The site on this bacterial protein, probable cold shock protein A, posed a mixed chemical problem. Exposed tryptophan, phenylalanine and histidine rings lay across its strands, bordered by loops carrying both positive and negative charges. An antibody Fv had to cover the greasy center while accommodating the polar rim.

Target sequence: MAQGIVKWFNSEKGFGFIEPEEGGADVIVHYTSIEGNGFRTLEENQRVEFDVVSGDRGLQARNVRLV

Starting Fv: VH: QVQLVQSGAEVKKPGSSVKVSCKASGGTFIFNVYGWVRQAPGQGLEWVGSVLPFFDETNYARKFQGRVTITADKSSNIAYMELTSLRFEDTAVYYCARDFEVDPSSSSKRSAFAMAVWGQGTTVTVSS VL: QSALTQPPSASGSPGQSVTISCTGTYNDDGGIEYVSWYQQHAGKVPKLMIFEVSNRPSGVPDRFSGSKSGNTASLTVSGLQAEDEADYYCSSYKGQELPAVFGGGTKLTVL

The predicted pose of the binder on its target:
């Protein structure tokens, strides 16, 4: 479980990037990984918590929610 | 800058398949959307579908659902469009095109989904 | 599937302004906010002229402008020049899971 700040999110493309508070590479977030029962989007500078999945393409966020 | 170079012209029989390639040079391949647009002779532009390589996320026009497969090879920076069960009306120029460059370090929210870069086109002729 | 309606043709004389419309078939659901415009000269590949309704990419002259009102986007070509003679297509991307669509195209003739 990590925390970070939303760097940007583009609702038309359905993805964005989170800057982890503990440092390291930015973490990509897909709209389907945003928890909630409404429109799945994020705003710049929102504080979030999330799980990090590491793969051959880079870091991806899962189970993203506002804190 | 970014260039898209497509594979050469193809002549195919009805019922066969075609796979068109689109090699991207420059930019960050895995974060950009690659779209496929076709144009039959004397006709307008028609969306076929797209892929976002990072997520392998595809989007197909309903007309092509079930006959088209769009893929991306991240190791070679090549996007592919395969169309099966070819029909006479599939004769067209097939373009690959790419969205605006996505830079993970950028704070810009303005980039829309729009085909900013176009390949030269691949002519596919379906003939008996 | 959504559709975009364009007039099949438009014309103007050099120096005039011409406006090409692009009307969505769904009610105002945000599809027009993603409208882009493409220019295609005969035998050439399409070129992006306008994105997000009204923004010009670098290298596109400012005599090309875009706007919207209600469910209709418009491309205006002011100071019409002979090289503006081409086909013009609007296109929209309606969201994260919906495919893009193109309008039927408008043949612009410079008289």
């Amino acid at each position: 479980m990590a925390q970070g700040i939303v760097k940007w999110f583009n609702s038309e493309k359905g993805f964005g990037f989170i800057e982890p508070e503990e440092g390291g590479a930015d973490v990509i977030v897909h709209y389907t990984s945003i928890e909630g029962n409404g429109f799945r989007t994020l705003e710049e500078n929102q504080r979030v918590e999330f799980d990090v999945v590491s793969g051959d393409r880079g870091l991806q966020a899962r189970n993203v929610r506002l804190v | 800058q970014v260039q898209l170079v497509q594979s050469g012209a193809e002549v195919k029989k009805p019922g066969s398949s075609v796979k068109v390639s689109c090699k991207a040079s420059g930019g960050t391949f895995i974060f950009n959307v690659y779209g496929w647009v076709r144009q039959a002779p004397g006709q307008g532009l028609e969306w076929v579908g797209s892929v976002l390589p990072f997520f392998d996320e595809t989007n197909y026009a309903r007309k092509f659902q079930g006959r088209v497969t769009i893929t991306a090879d991240k190791s070679s920076n090549i996007a592919y469009m395969e169309l099966t069960s070819l029909r006479f009306e599939d004769t067209a120029v097939y373009y690959c095109a790419r969205d605006f460059e996505v830079d993970p370090s950028s704070s810009s929210k303005r980039s829309a989904f729009a085909m900013a870069v176009w390949g030269q086109g691949t002519t596919v002729t379906v003939s008996s | 599937q959504s559709a975009l309606t364009q007039p099949p043709s438009a014309s103007g004389s050099p120096g005039q302004s011409v406006t090409i419309s692009c009307t969505g078939t769904y009610n105002d659901d945000g599809g027009i906010e993603y409208v882009s415009w493409y220019q295609q000269h005969a035998g050439k590949v399409p070129k992006l002229m306008i994105f997000e309704v009204s923004n010009r990419p670098s290298g596109v002259p400012d005599r090309f402008s875009g706007s919207k009102s209600g469910n209709t986007a418009s491309l205006t070509v002011s100071g019409l020049q002979a090289e503006d003679e081409a086909d013009y297509y609007c296109s929209s991307y309606k969201g994260q899971e919906l495919p893009a669509v193109f309008g039927g195209g408008t043949k612009l003739t410079v008289l």

All structures and binding effects described here came from computation, not measurement. Numbering is sequential along each chain, and antibody residues are marked VH or VL.

In the starting model, VH Phe31, Leu52, Phe54 and Phe55 covered target Phe15, Phe17, Ile28 and His30, while CDR-H3 ran past target Trp8. VH Asp56 and Asp99 formed salt bridges with target Arg57 and Lys13, respectively. Each round began from the best design so far, called the parent sequence.

The first round put arginine in place of VL Gln96, in CDR-L3, and computed binding was essentially unchanged. Glutamine had rested against target Tyr31; arginine also reached Glu12, Gly14 and Phe39 and hydrogen-bonded to the Ser11 and Arg40 backbones. Packing lost elsewhere, at target Gln60 and Tyr31, may have offset these gains. The replacement was not kept.

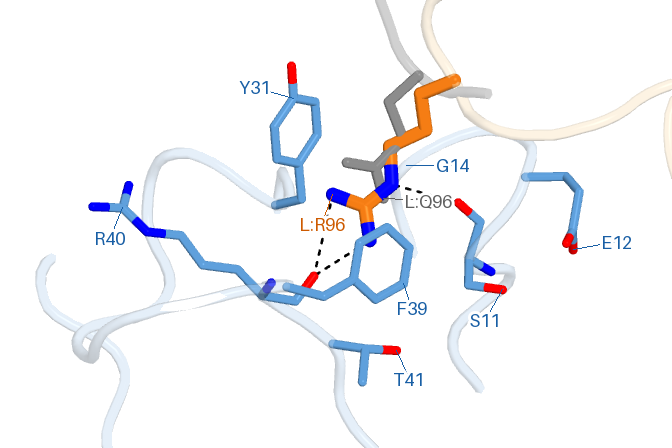
Arginine (orange) in place of VL Gln96 (gray), with target residues including Ser11, Tyr31 and Arg40 in blue. Dashes in these pictures mark polar contacts in a single prediction; some don't hold up in repeat predictions, and the text doesn't count them.

Lysine in place of both VH Leu52 and Glu57, with tryptophan in place of VH Ser106, was predicted to weaken binding. The original residues had contacted target Phe15, His30 and Trp8, respectively. The variant could not be placed reliably on the target, so its contacts offered no explanation, and it was dropped.

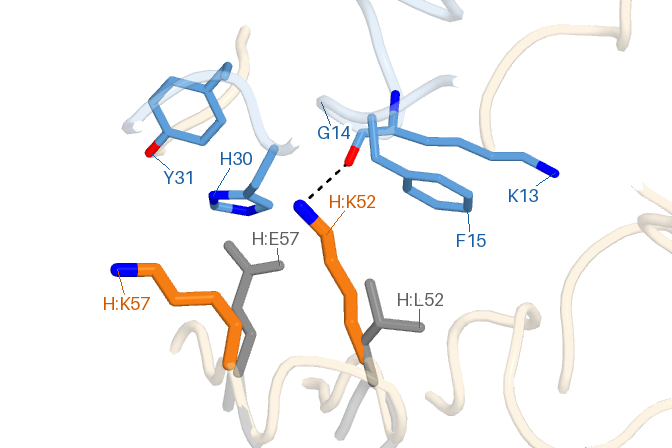
Lysines in place of VH Leu52 and Glu57, with target Phe15 and His30.

With threonine in place of VH Asp56, in CDR-H2, computed binding went down. Aspartate had paired its negative charge with target Arg57, whereas neutral threonine only grazed that residue. The lost salt bridge was the likely cost, and aspartate stayed.

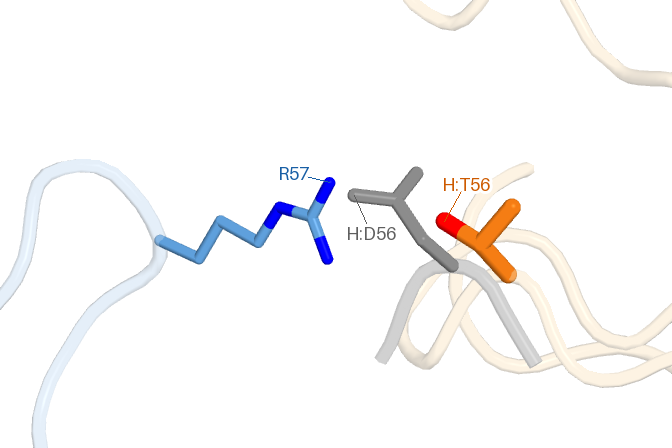
Threonine in place of VH Asp56, with target Arg57.

The next round combined phenylalanine in place of VH Leu52, serine in place of VH Arg110 and arginine in place of VL Gln96, and computed binding went up. Phenylalanine kept leucine's contact with target Phe15, now ring against ring. In CDR-H3, serine made a backbone hydrogen bond to target Asn10, where arginine had found no steady partner. VL Arg96 again bonded to the target Ser11 and Arg40 backbones. Since it had made little difference alone, the gain probably required at least one VH replacement. All three entered the parent sequence.

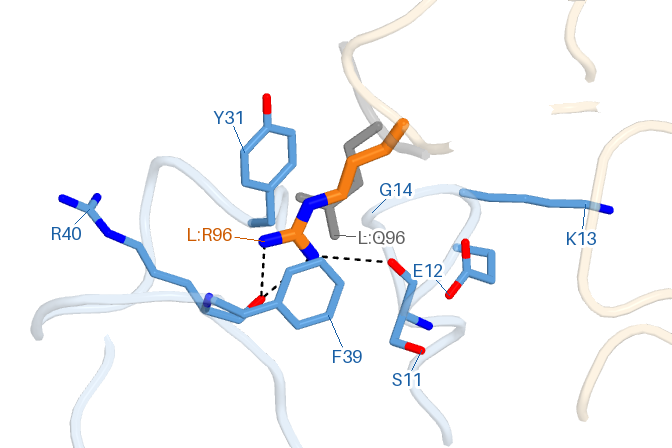
Arginine in place of VL Gln96, with target Ser11, Glu12, Tyr31 and Arg40.

Tyrosine in place of VH Asp56, glutamate in place of VH Pro104 and tryptophan in place of VH Ser107 were together far inferior by the score. The old residues had supplied the salt bridge to target Arg57 and packing against Phe17 and Trp8. No dependable model of this rejected complex emerged, so disruption of those contacts remained a conjecture.

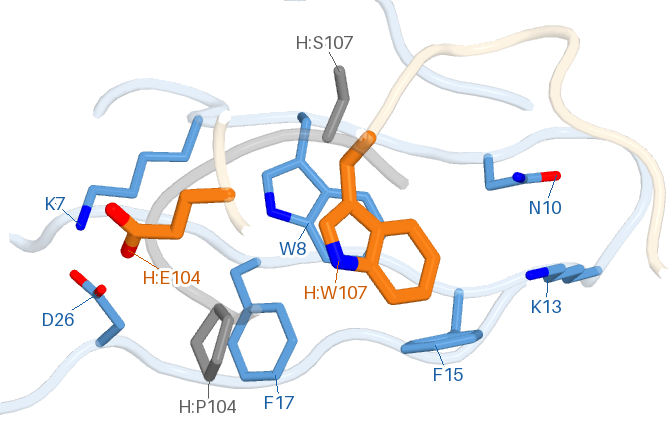
Glutamate and tryptophan in place of VH Pro104 and Ser107, overlaid on the earlier pose with target Trp8 and Phe17.

Leucine in place of VH Ser107, in CDR-H3, sent computed binding down. Serine had nestled against target Trp8; leucine lost that contact and merely brushed Glu44. This suggested that a small residue fitted better beside the ring than a larger, greasier one, and serine remained.

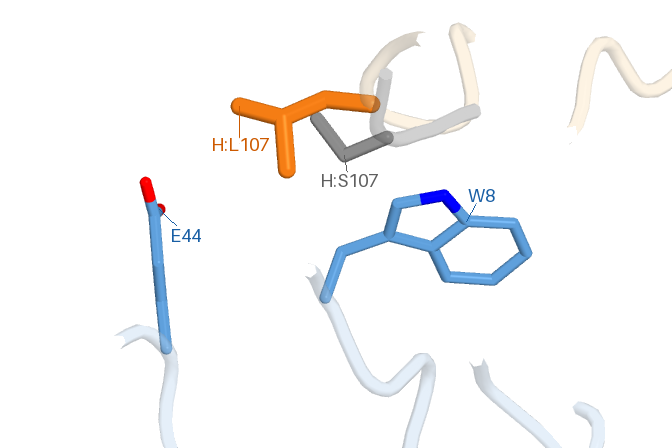
Leucine in place of VH Ser107, with target Trp8 and Glu44.

A round with tyrosine in place of VH Phe55, glutamine in place of VH Asp103 and arginine in place of VL Tyr34 was inferior by the score. The more polar ring retained target Ile28 and His30 but lost Phe15 and Gln60, and glutamine lacked aspartate's backbone hydrogen bond to target Trp8. Arginine added a salt bridge to target Glu12, where tyrosine had only packed, but that did not rescue the combination, which was discarded.

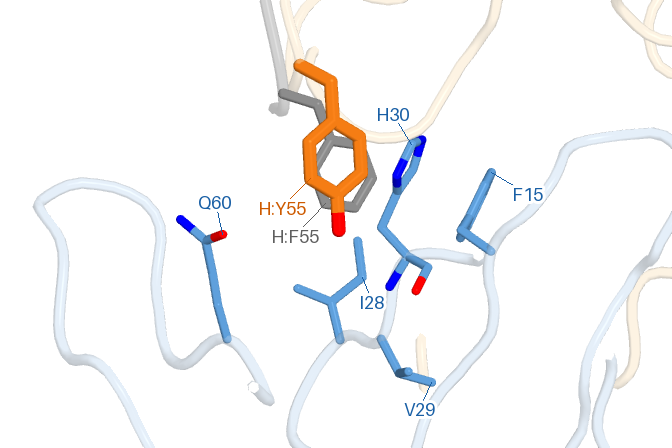
Tyrosine in place of VH Phe55, with target Phe15, Ile28, His30 and Gln60.

Phenylalanine in place of VH Tyr34, in CDR-H1, was predicted to strengthen binding and was carried forward. Neither residue touched the target consistently, so contacts did not explain the gain. Removing the hydroxyl may have altered packing within the antibody.

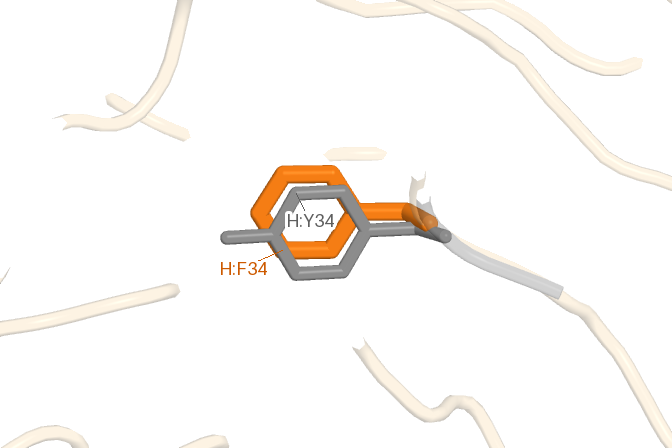
Phenylalanine in place of VH Tyr34, with no target residue close enough to draw.

Computed binding went down with glutamine in place of VH Glu57, in CDR-H2. Both hydrogen-bonded to target His30, although the neutral amide may have been a weaker partner in this setting. Elsewhere, packing against target Gly58 and Trp8 was lost while VL Tyr93 gained contact with target Glu12. The parent sequence stood.

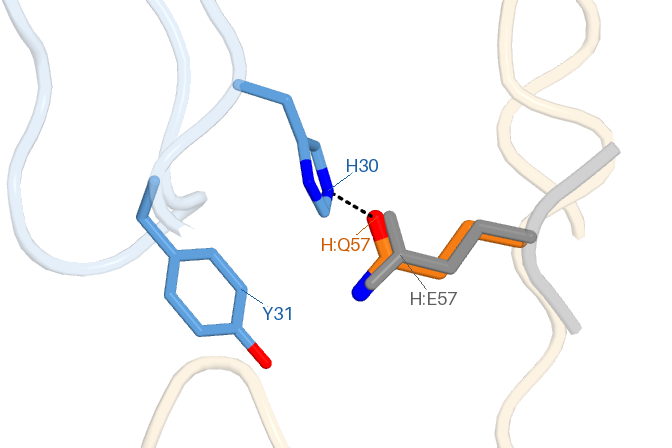
Glutamine in place of VH Glu57, with target His30 and Tyr31.

Glutamine in place of VH Glu57, joined by lysine in place of VH Ser106 and arginine in place of VH Ser110, was inferior by the score. The bond to target His30 persisted, but the serines' backbone hydrogen bonds to target Trp8, Asn10 and Lys13 disappeared. Long, positive side chains may have suited this stretch poorly, given the target lysines nearby. None was retained.

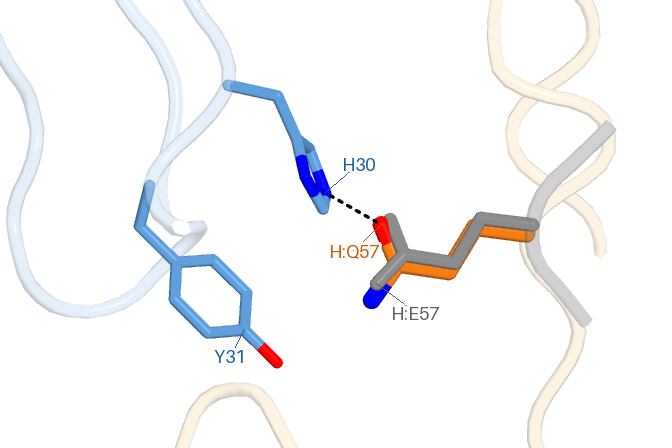
Glutamine in place of VH Glu57 in this combination, beside target His30 and Tyr31.

With phenylalanine in place of VH Val102, lysine in place of VH Ser106 and arginine in place of VH Ser110, computed binding went down sharply. Phenylalanine kept valine's contacts with target Trp8 and Phe15 and added Lys13, but the serines' bonds were again absent. VH Phe31 also left target Phe17 and Ile28 for Phe15 and Lys13, suggesting that the added bulk displaced it. The variant was set aside.

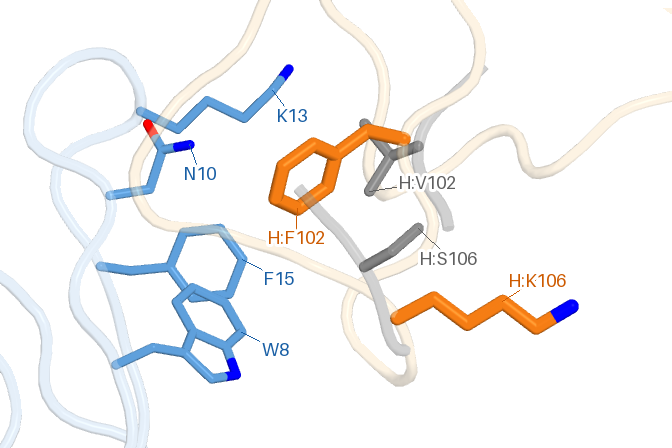
Phenylalanine and lysine in place of VH Val102 and Ser106, with target Trp8 and Phe15 and the old binder overlaid on the new pose.

Leucine in place of VH Phe55, in CDR-H2, was predicted to weaken binding greatly. Phenylalanine had spanned target Phe15, Ile28, His30 and Gln60; leucine reached only His30 and Tyr31. Neighboring VH Phe54 also lost its backbone hydrogen bond to target Arg57. Hydrophobicity alone seemed insufficient without the broad, flat ring, so phenylalanine stayed.

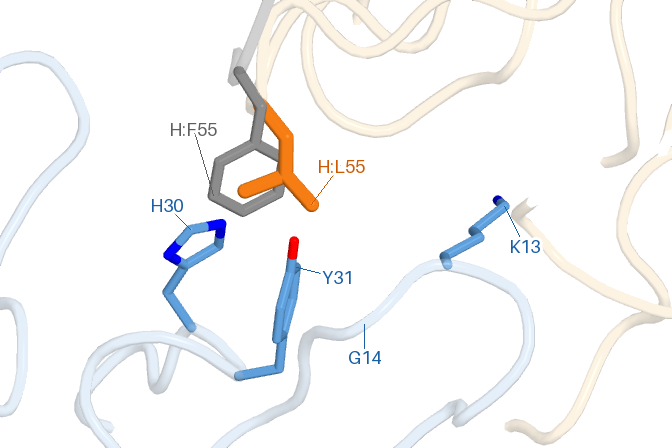
Leucine in place of VH Phe55, with target His30 and Tyr31 and the old binder overlaid on the new pose.

Glutamine in place of VH Glu57, tyrosine in place of VH Ser111 and isoleucine in place of VL Pro99 proved far superior by the score. In CDR-H3, tyrosine preserved serine's backbone hydrogen bond to target Asn10 and added packing against Asn10 and Glu12. Glutamine still bonded to target His30, while isoleucine, like proline, made no steady contact. The added ring was a plausible contributor, especially as glutamine alone had been unfavorable, but its effect was not isolated. This became the parent sequence.

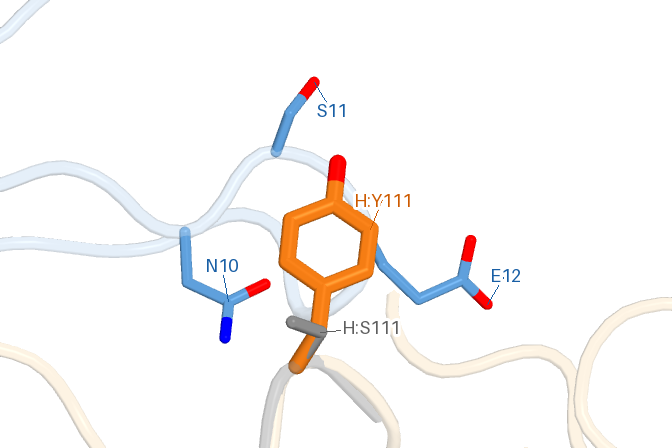
Tyrosine in place of VH Ser111, with target Asn10, Ser11 and Glu12.

Restoring leucine in place of VH Phe52, serine in place of VH Tyr111 and glutamine in place of VL Arg96 drove computed binding steeply down. Leucine still met target Phe15, but serine only skimmed Asn10 and Glu12. Glutamine kept much of arginine's footprint, though not its bond to the target Arg40 backbone. The loss could not be assigned to one replacement, and all were rejected.

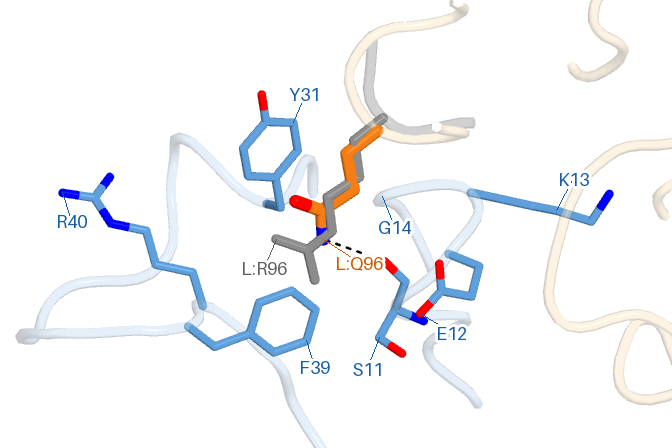
Glutamine in place of VL Arg96, with target Ser11, Tyr31, Phe39 and Arg40.

Tyrosine in place of both VH Phe52 and Ser105, with tryptophan in place of VL Tyr93, was far inferior by the score. VH Tyr52 stayed on target Phe15, and VH Tyr105 packed against target Phe17, whereas serine had made only glancing contacts. Tryptophan lost tyrosine's faint touch on target Glu12. The antibody shifted, perhaps to accommodate the larger side chains, and VH Phe31 lost target Phe17 and Ile28. The parent sequence was kept.

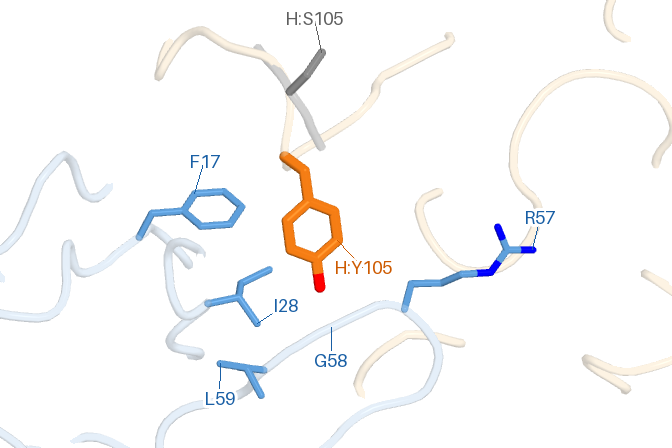
Tyrosine in place of VH Ser105, with target Phe17, Ile28 and Arg57 and the old binder overlaid on the new pose.

The best design overall carried VH Phe34, Phe52, Gln57, Ser110 and Tyr111 with VL Arg96 and Ile99. Its interface was modelled with confidence, and its computed binding was far above that of the starting Fv.

Final Fv: VH: QVQLVQSGAEVKKPGSSVKVSCKASGGTFIFNVFGWVRQAPGQGLEWVGSVFPFFDQTNYARKFQGRVTITADKSSNIAYMELTSLRFEDTAVYYCARDFEVDPSSSSKSYAFAMAVWGQGTTVTVSS VL: QSALTQPPSASGSPGQSVTISCTGTYNDDGGIEYVSWYQQHAGKVPKLMIFEVSNRPSGVPDRFSGSKSGNTASLTVSGLQAEDEADYYCSSYKGRELIAVFGGGTKLTVL

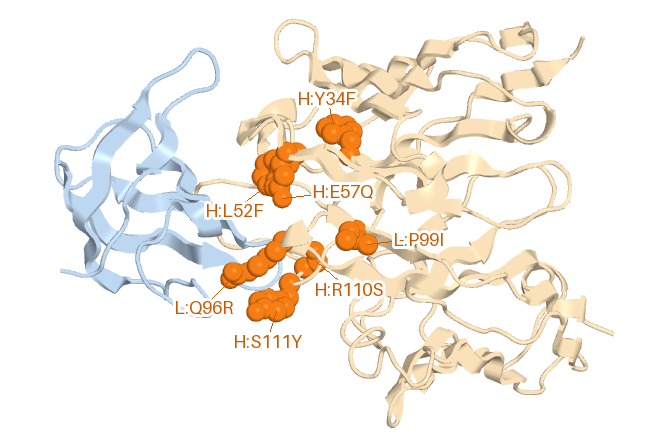
The final complex, with the target pale blue, the antibody pale orange and the replaced side chains as orange spheres.

Over the target's aromatic center, the predictions favored nonpolar cover from VH Phe31, Phe52, Phe54, Val102 and Pro104, and most clearly a phenyl ring at VH 55. At the rim, they favored aspartate at VH 56 opposite target Arg57, while VH Asp99 remained paired with target Lys13 and VH 57 supplied a hydrogen bond to target His30. Small serines at VH 106, 107 and 110 suited the path past target Trp8, Asn10 and Lys13. VH Tyr111 and VL Arg96, favored within combinations, engaged the loop around target Glu12, and VH Phe34 helped without steady contact. The predictions argued against removing the charge at VH 56, giving up the ring at VH 55, or crowding the small CDR-H3 positions between VH 102 and 110 with bulky or positive side chains.